The target is the ribosome hibernation promoting factor from Streptomyces.

Target sequence: MDYTLDGENVEITDALRAWVGEKLDTLNAGLATDTLSAQVTLKAEGSEHHALGILWVDGVELSAVPAVGPDVHVAVNRLVDKLSAQLRRHTQRMYGRPK

Starting minibinder sequence: SLRELKEKFRNAVLEQAMKLAGDKAGVEIDDYNNGDIEVDFYEYDEEEDDDDDENAVELELELSGKSEKEAEKIFKKAVKKAQKIIDKIAKKLQ

The two are predicted to dock like this:
Amino acid sequence: MDYTLDGENVEITDALRAWVGEKLDTLNAGLATDTLSAQVTLKAEGSEHHALGILWVDGVELSAVPAVGPDVHVAVNRLVDKLSAQLRRHTQRMYGRPK
Amino acid sequence: SLRELKEKFRNAVLEQAMKLAGDKAGVEIDDYNNGDIEVDFYEYDEEEDDDDDENAVELELELSGKSEKEAEKIFKKAVKKAQKIIDKIAKKLQ
């Protein structure tokens, strides 16, 4: 899937980028559509790492509270969990909305 | 511009949620890019939240046909409402 990854006080190595890409790809695995893109920003603030993510699904922008962890890998894992749940809720609303 | 107002709104709500509730409150913003924006507030449990759409608090913003000045007022009002909702969640889970 297409995504951008930026770091604020976090070095984005090739290994980190590949790992993050692998995690983001799990969001796309269960979708009926193949139009999913993401924008991820990683920030280091003291002892905390923040992972901020925005998803774009068929022209709709989904965003949620940033994830926080003691290191970047924990923060990204938590971010992916949050986005996965949001995407699932969005999908249920798209296909099952009676309104 | 409307784009800048939307960005400020998104940042204000999500940053306040993180500051006031941390990982205790889920806040989700869905921007349909047709004048409708939905904001959903969840009490995030530690784990095993299957689906809690039924218990979510929702804010809806309708910007269709609104001037930039009217949209700004709607966003400011929505930020205040969001802060109150987030604050209630944070206090309940203490």

All structures and binding effects described here are computed predictions, and none is an experimental measurement.

## Candidate 1: G22→E

Binder G22 sits in a loop and only grazes target V65. With G22→E, the predicted interface is far worse than that of the starting design, which stays in place. The variant cannot be placed on the target with confidence. Glycine allows tight turns that other residues find awkward, so the loop may depend on that freedom.

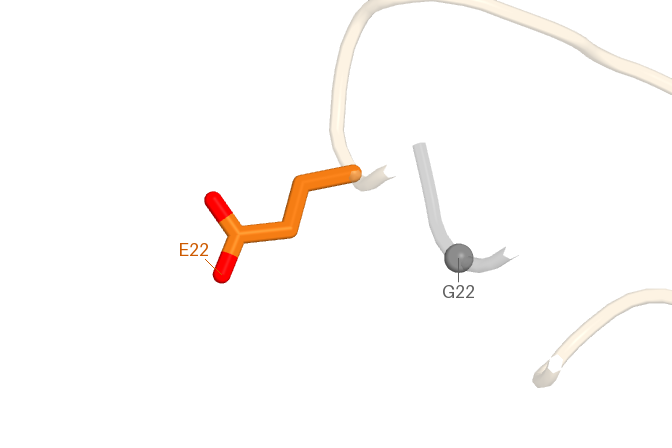
G22→E laid onto the earlier design's pose, with the old side chain gray and the new one orange; target residues, blue in close-ups, are too distant to appear here. Throughout, dashed lines are the polar contacts of just the one model drawn; the discussion ignores those that don't recur across predictions.

## Candidate 2: I29→Y

I29, in the binder's first strand, shares a backbone hydrogen bond with target S63. Provided I29→Y is present, the binder's hold is predicted to loosen greatly, and the mutation is dropped. No reliable binding arrangement emerges. Tyrosine has the same backbone groups, so its larger ring may be disturbing the packing that aligns the strand.

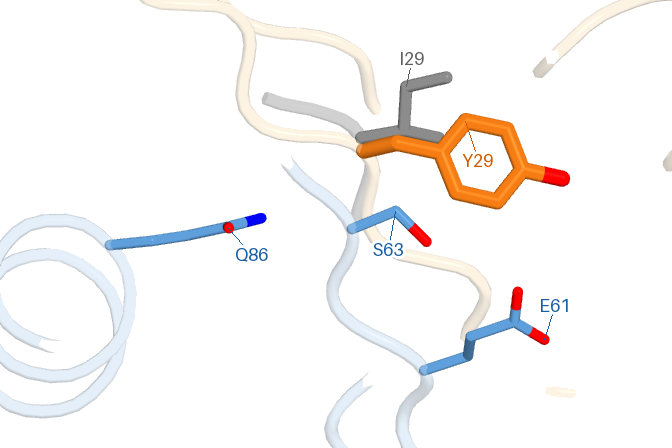
Binder mutation I29→Y with target E61, S63 and Q86.

## Candidate 3: I29→Q

The same binder isoleucine, backbone partner of target S63, becomes glutamine. Carrying I29→Q, the binder is expected to attach far less firmly than the starting design, so I29 stays. Its position on the target is again uncertain. Ring bulk cannot explain both results, and the site may need a compact, branched, hydrophobic side chain of the kind that suits strands.

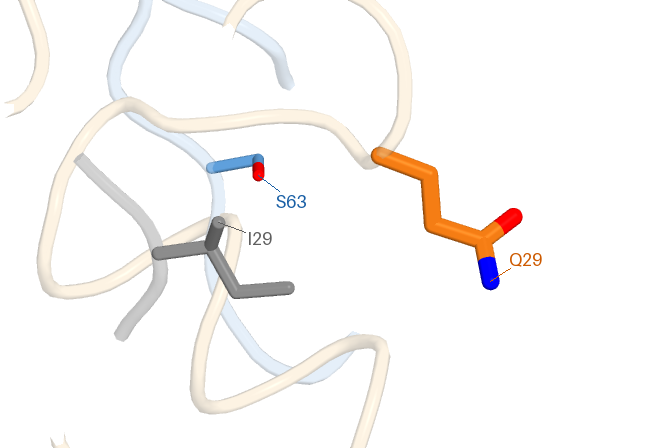
I29→Q laid onto the earlier design's pose, beside target S63.

## Candidate 4: D50→W

D50, in the binder's third strand, has no lasting contact with the target. The modelled interface for D50→W is about equal to that of the starting design, and the mutation is not kept. W50 makes a backbone hydrogen bond with target R89. The large ring finds no steady packing, which may be why it adds so little.

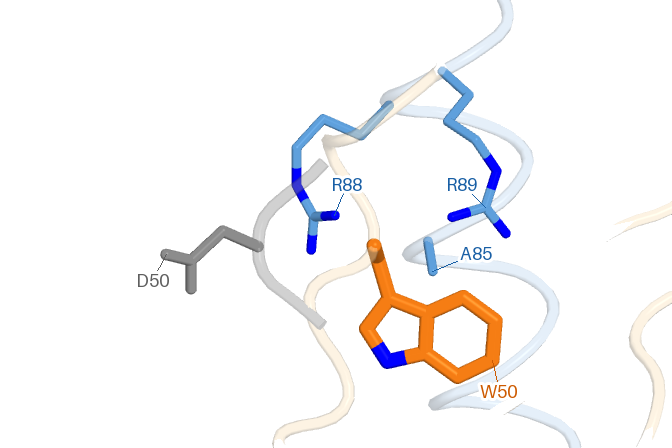
D50→W with target A85, R88 and R89, the old binder laid onto the new pose.

## Candidate 5: V27→W

Binder V27, in the first strand, pairs its backbone with target V65 and rests against that residue. With V27→W in place, the predicted hold loosens sharply, so the starting design remains the best so far. The variant has no dependable docked position. Tryptophan is probably too large for the space where the two backbones meet.

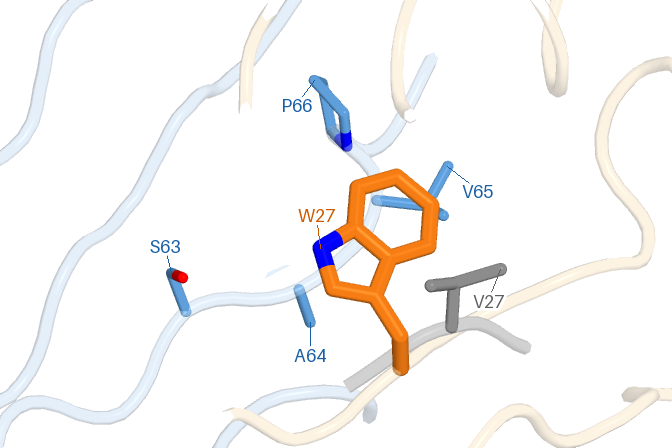
V27→W laid onto the earlier design's pose, with target S63, A64, V65 and P66.

## Candidate 6: D51→Y

Binder D51, in the third strand, makes no consistent target contact. Carrying D51→Y, the binder is predicted to attach more firmly, and this becomes the best design so far. Y51 only brushes target K82 and R89, but binder D53 gains a salt bridge with R89. The benefit may be indirect, with tyrosine settling this acidic stretch so that D53 reaches the arginine.

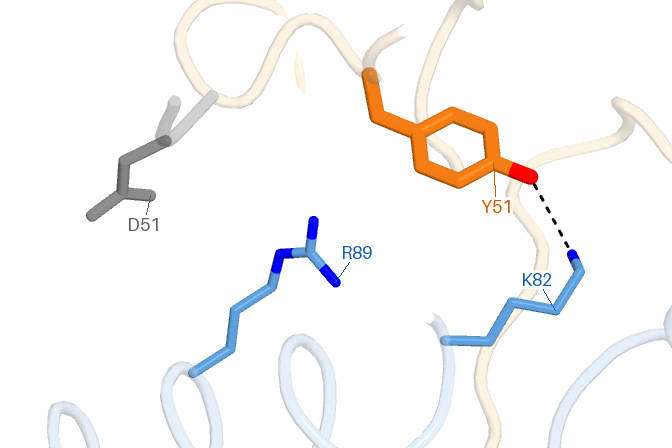
D51→Y with target K82 and R89, the old binder laid onto the new pose.

## Candidate 7: E28→Y

E28, in the binder's first strand, lies against target Q86 and forms a salt bridge with target R89. The computed interface for E28→Y is worse than that of the best design so far, so E28 stays. Y28 contacts target A64 and Q86 but loses the salt bridge. The added packing apparently does not make up for the missing charge pair.

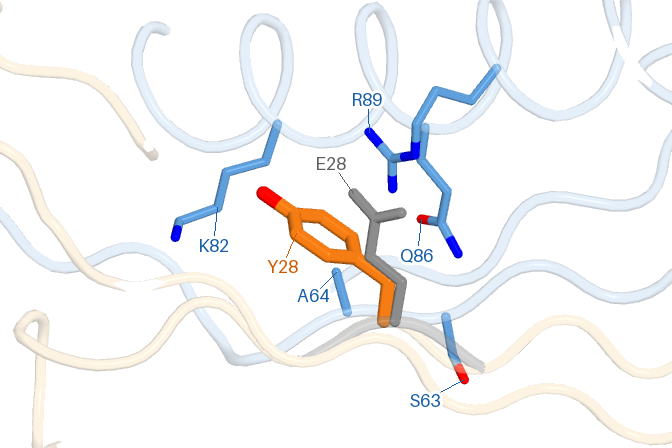
E28→Y among target S63, A64, K82, Q86 and R89.

## Candidate 8: L14→F

L14, on the binder's first helix, leans on target A64 and V65. Provided L14→F is present, the hold is predicted to tighten, and the mutation joins D51→Y in the best design so far.

F14 keeps both contacts and also reaches target L52, S63 and P66. Elsewhere, binder I29 gains a backbone hydrogen bond with target Q86, while binder R10 and V27 lose their packing against target S63 and V65, respectively. The broad ring likely covers this mostly nonpolar patch more fully than leucine does.

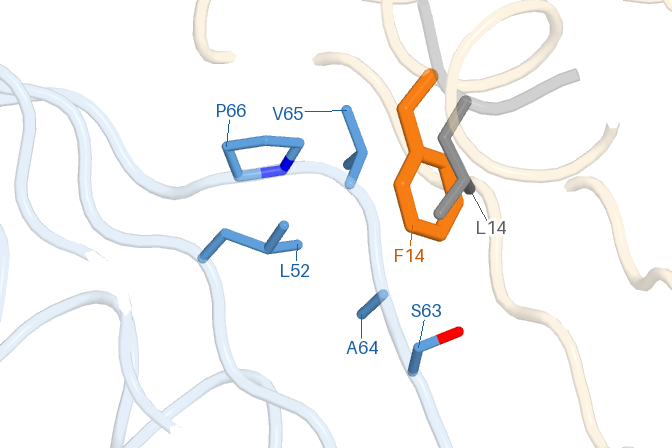
L14→F with target L52, S63, A64, V65 and P66.

## Candidate 9: Y32→K

Binder Y32, at the end of the first strand, sits against target V60. Carrying Y32→K, the binder is expected to attach far less firmly than the best design so far, and Y32 is retained. The modelled complex is too uncertain to assign new contacts. A flexible, charged lysine is probably a poor substitute for a ring covering a hydrophobic valine.

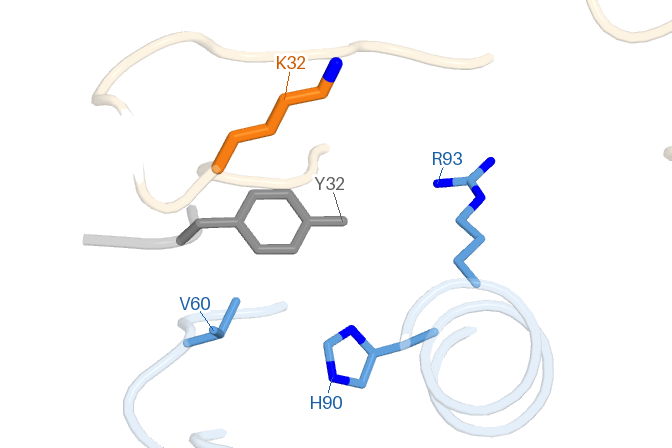
Y32→K with target V60, H90 and R93.

## Candidate 10: I29→K

Binder I29 now makes backbone hydrogen bonds with both S63 and Q86 of the target. For I29→K, the predicted interface is far worse than that of the best design so far, and the mutation is set aside. As with tyrosine and glutamine, no trustworthy placement results. All three are longer and more polar than isoleucine and lack its branch near the backbone, suggesting that its shape and hydrophobicity support the strand.

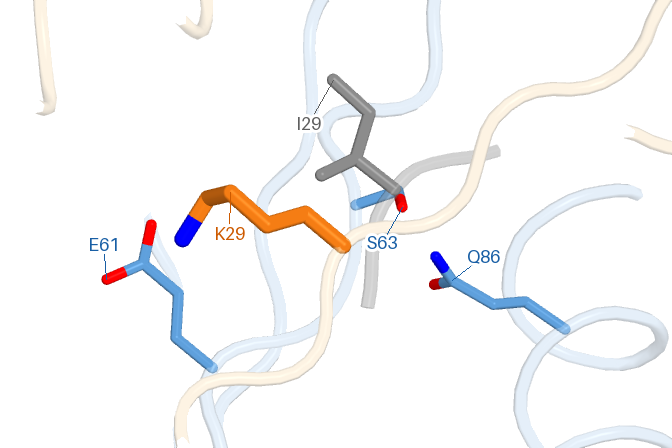
I29→K with target E61, S63 and Q86.

## Candidate 11: M18→E

M18, on the binder's first helix, touches target V65, P66 and V68. With M18→E present, the predicted hold stays about the same, and the best design so far keeps methionine. E18 still meets V65 and P66 but no longer V68. Its carbon stem may supply enough of the packing while the charged tip stays in water.

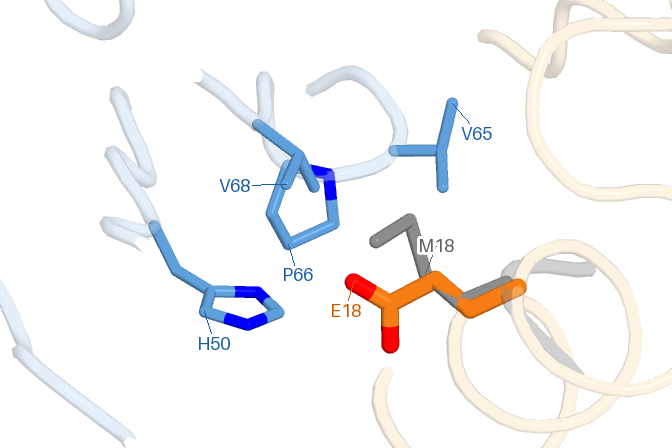
M18→E with target H50, V65, P66 and V68.

## Candidate 12: V27→L

In the best design so far, binder V27 retains only its backbone hydrogen bond with target V65. Carrying V27→L, the binder is predicted to attach far less firmly, so valine stays. L27 keeps the bond and even adds packing against V65, so the contacts do not explain the result. Taken with the tryptophan variant, it suggests that the strand needs something small and branched near the backbone here.

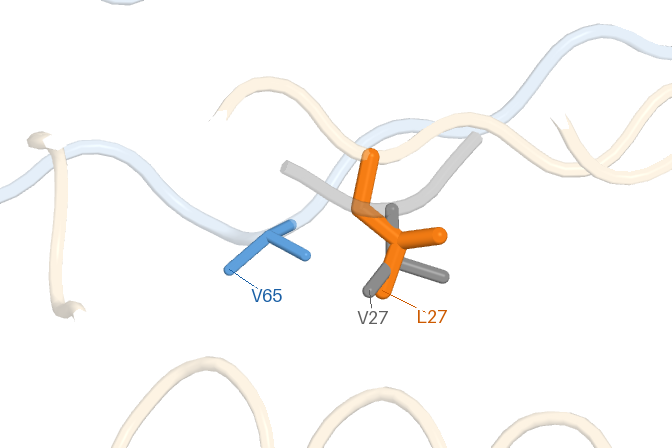
V27→L beside target V65.

## Candidate 13: D31→I

D31, in the binder's first strand, pairs its backbone with target E61, which brings two negative side chains close together. The modelled interface for D31→I is better than that of the best design so far, and the mutation is carried forward with D51→Y and L14→F.

I31 keeps the backbone bond and packs against E61, and binder V27 regains its packing with target V65. Removing the repulsion probably helps, as may isoleucine's preference for strands, though this one mutation cannot separate those effects.

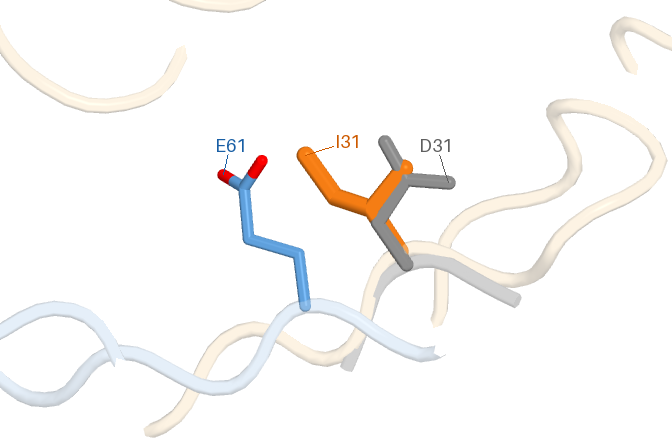
D31→I beside target E61.

## Candidate 14: F14→L

Binder F14, which spans target L52 and S63 through P66, returns to leucine. With F14→L present, the hold is expected to loosen greatly relative to the best design so far, so F14 stays.

L14 reaches only target A64 and V65. Binder R10 recovers its contact with target S63, but binder I29 loses its backbone bond with target Q86. This largely mirrors candidate 8 and supports the inference that the ring's wider coverage matters.

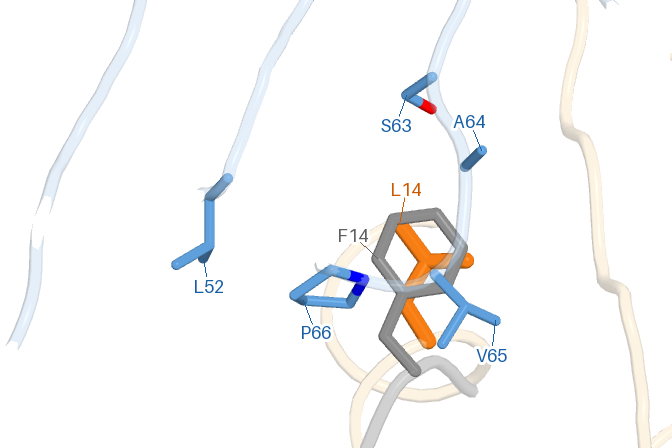
F14→L with target L52, S63, A64, V65 and P66.

## Candidate 15: E28→L

Binder E28 rests against target Q86 and R89 and forms a salt bridge with the latter. Carrying E28→L, the binder is predicted to attach far less firmly than the best design so far, and the mutation is dropped.

L28 touches target A64 and Q86, and binder I29 gains a further backbone hydrogen bond with target S63, but the salt bridge is gone. Tyrosine loses the same bridge, which points to the negative charge as the useful feature here.

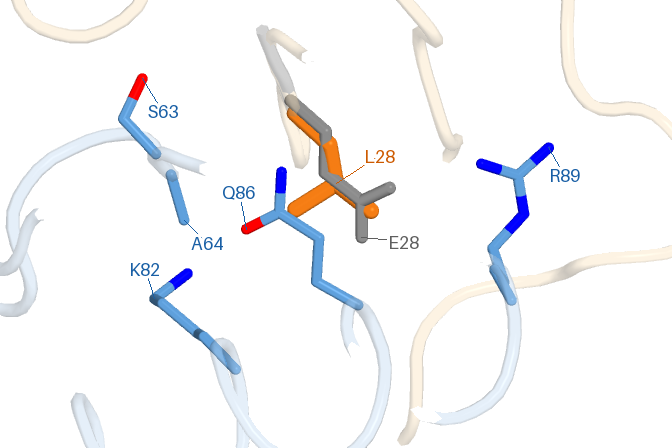
E28→L among target S63, A64, K82, Q86 and R89.

## Candidate 16: Y42→I

Y42, in the binder's second strand, lies against target R89. The computed interface for Y42→I is worse than that of the best design so far, so Y42 is kept. I42 hardly reaches R89, and binder V27 loses its packing with target V65, although binder E38 gains a salt bridge with target R93. The shorter isoleucine probably cannot replace the flat surface that tyrosine offers the arginine.

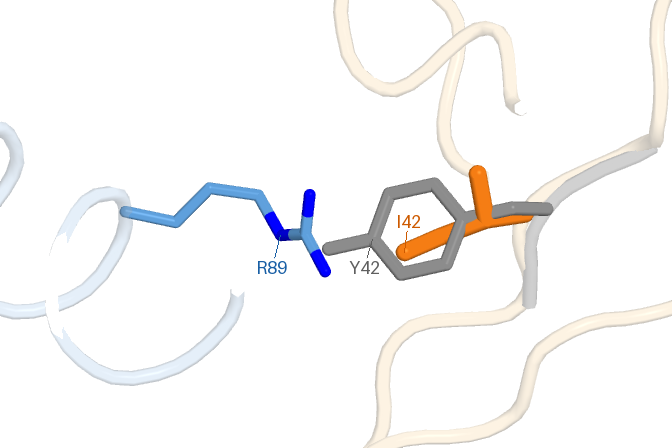
Y42→I beside target R89.

## Final design

The best design overall is candidate 13, which carries L14→F, D31→I and D51→Y. Its predicted binding is far better than that of the starting design, and its interface is modelled with confidence.

Final sequence: SLRELKEKFRNAVFEQAMKLAGDKAGVEIDIYNNGDIEVDFYEYDEEEDDYDDENAVELELELSGKSEKEAEKIFKKAVKKAQKIIDKIAKKLQ

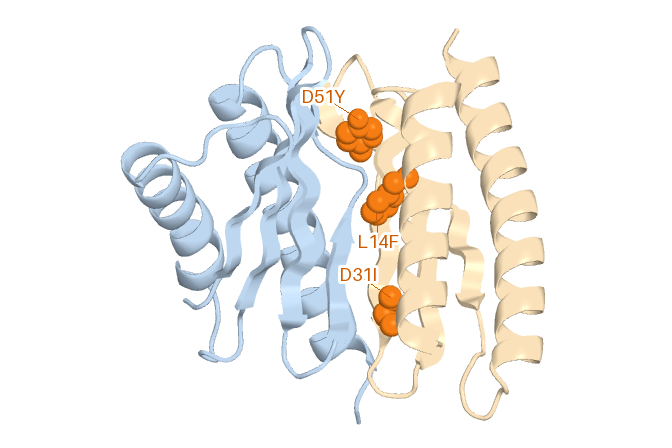
The whole final complex, with the target pale blue, the binder pale orange and the side chains that differ from the start as orange spheres.

## What this target wants from a binder

The predictions favor a binder strand paired with the target's backbone, with binder positions 27, 29 and 31 bonding to target V65, S63 and E61. Hydrophobic side chains that branch near the backbone do best among those tried: valine at 27 and isoleucine at 29 and 31. They disfavor larger residues at 27, even leucine, longer polar residues at 29, and aspartate at 31 beside the target's glutamate.

Around that strand, the predictions favor aromatic rings: binder F14 over target L52 and S63 through P66, binder Y32 on target V60, and binder Y42 against target R89. Leucine at 14, lysine at 32 and isoleucine at 42 all weaken predicted binding, as does glutamate in place of the binder's loop glycine at 22.

The target's helical arginines appear to call for acidic partners. Binder E28 and D53 pair with target R89, and binder D30 with target R93, though of these acids only E28 is tested by mutation. Tyrosine is favored over aspartate at binder position 51, perhaps indirectly, while positions 18 and 50 each tolerate the one substitution tried. At binder position 28, the predictions favor keeping the negative charge over exchanging it for uncharged packing.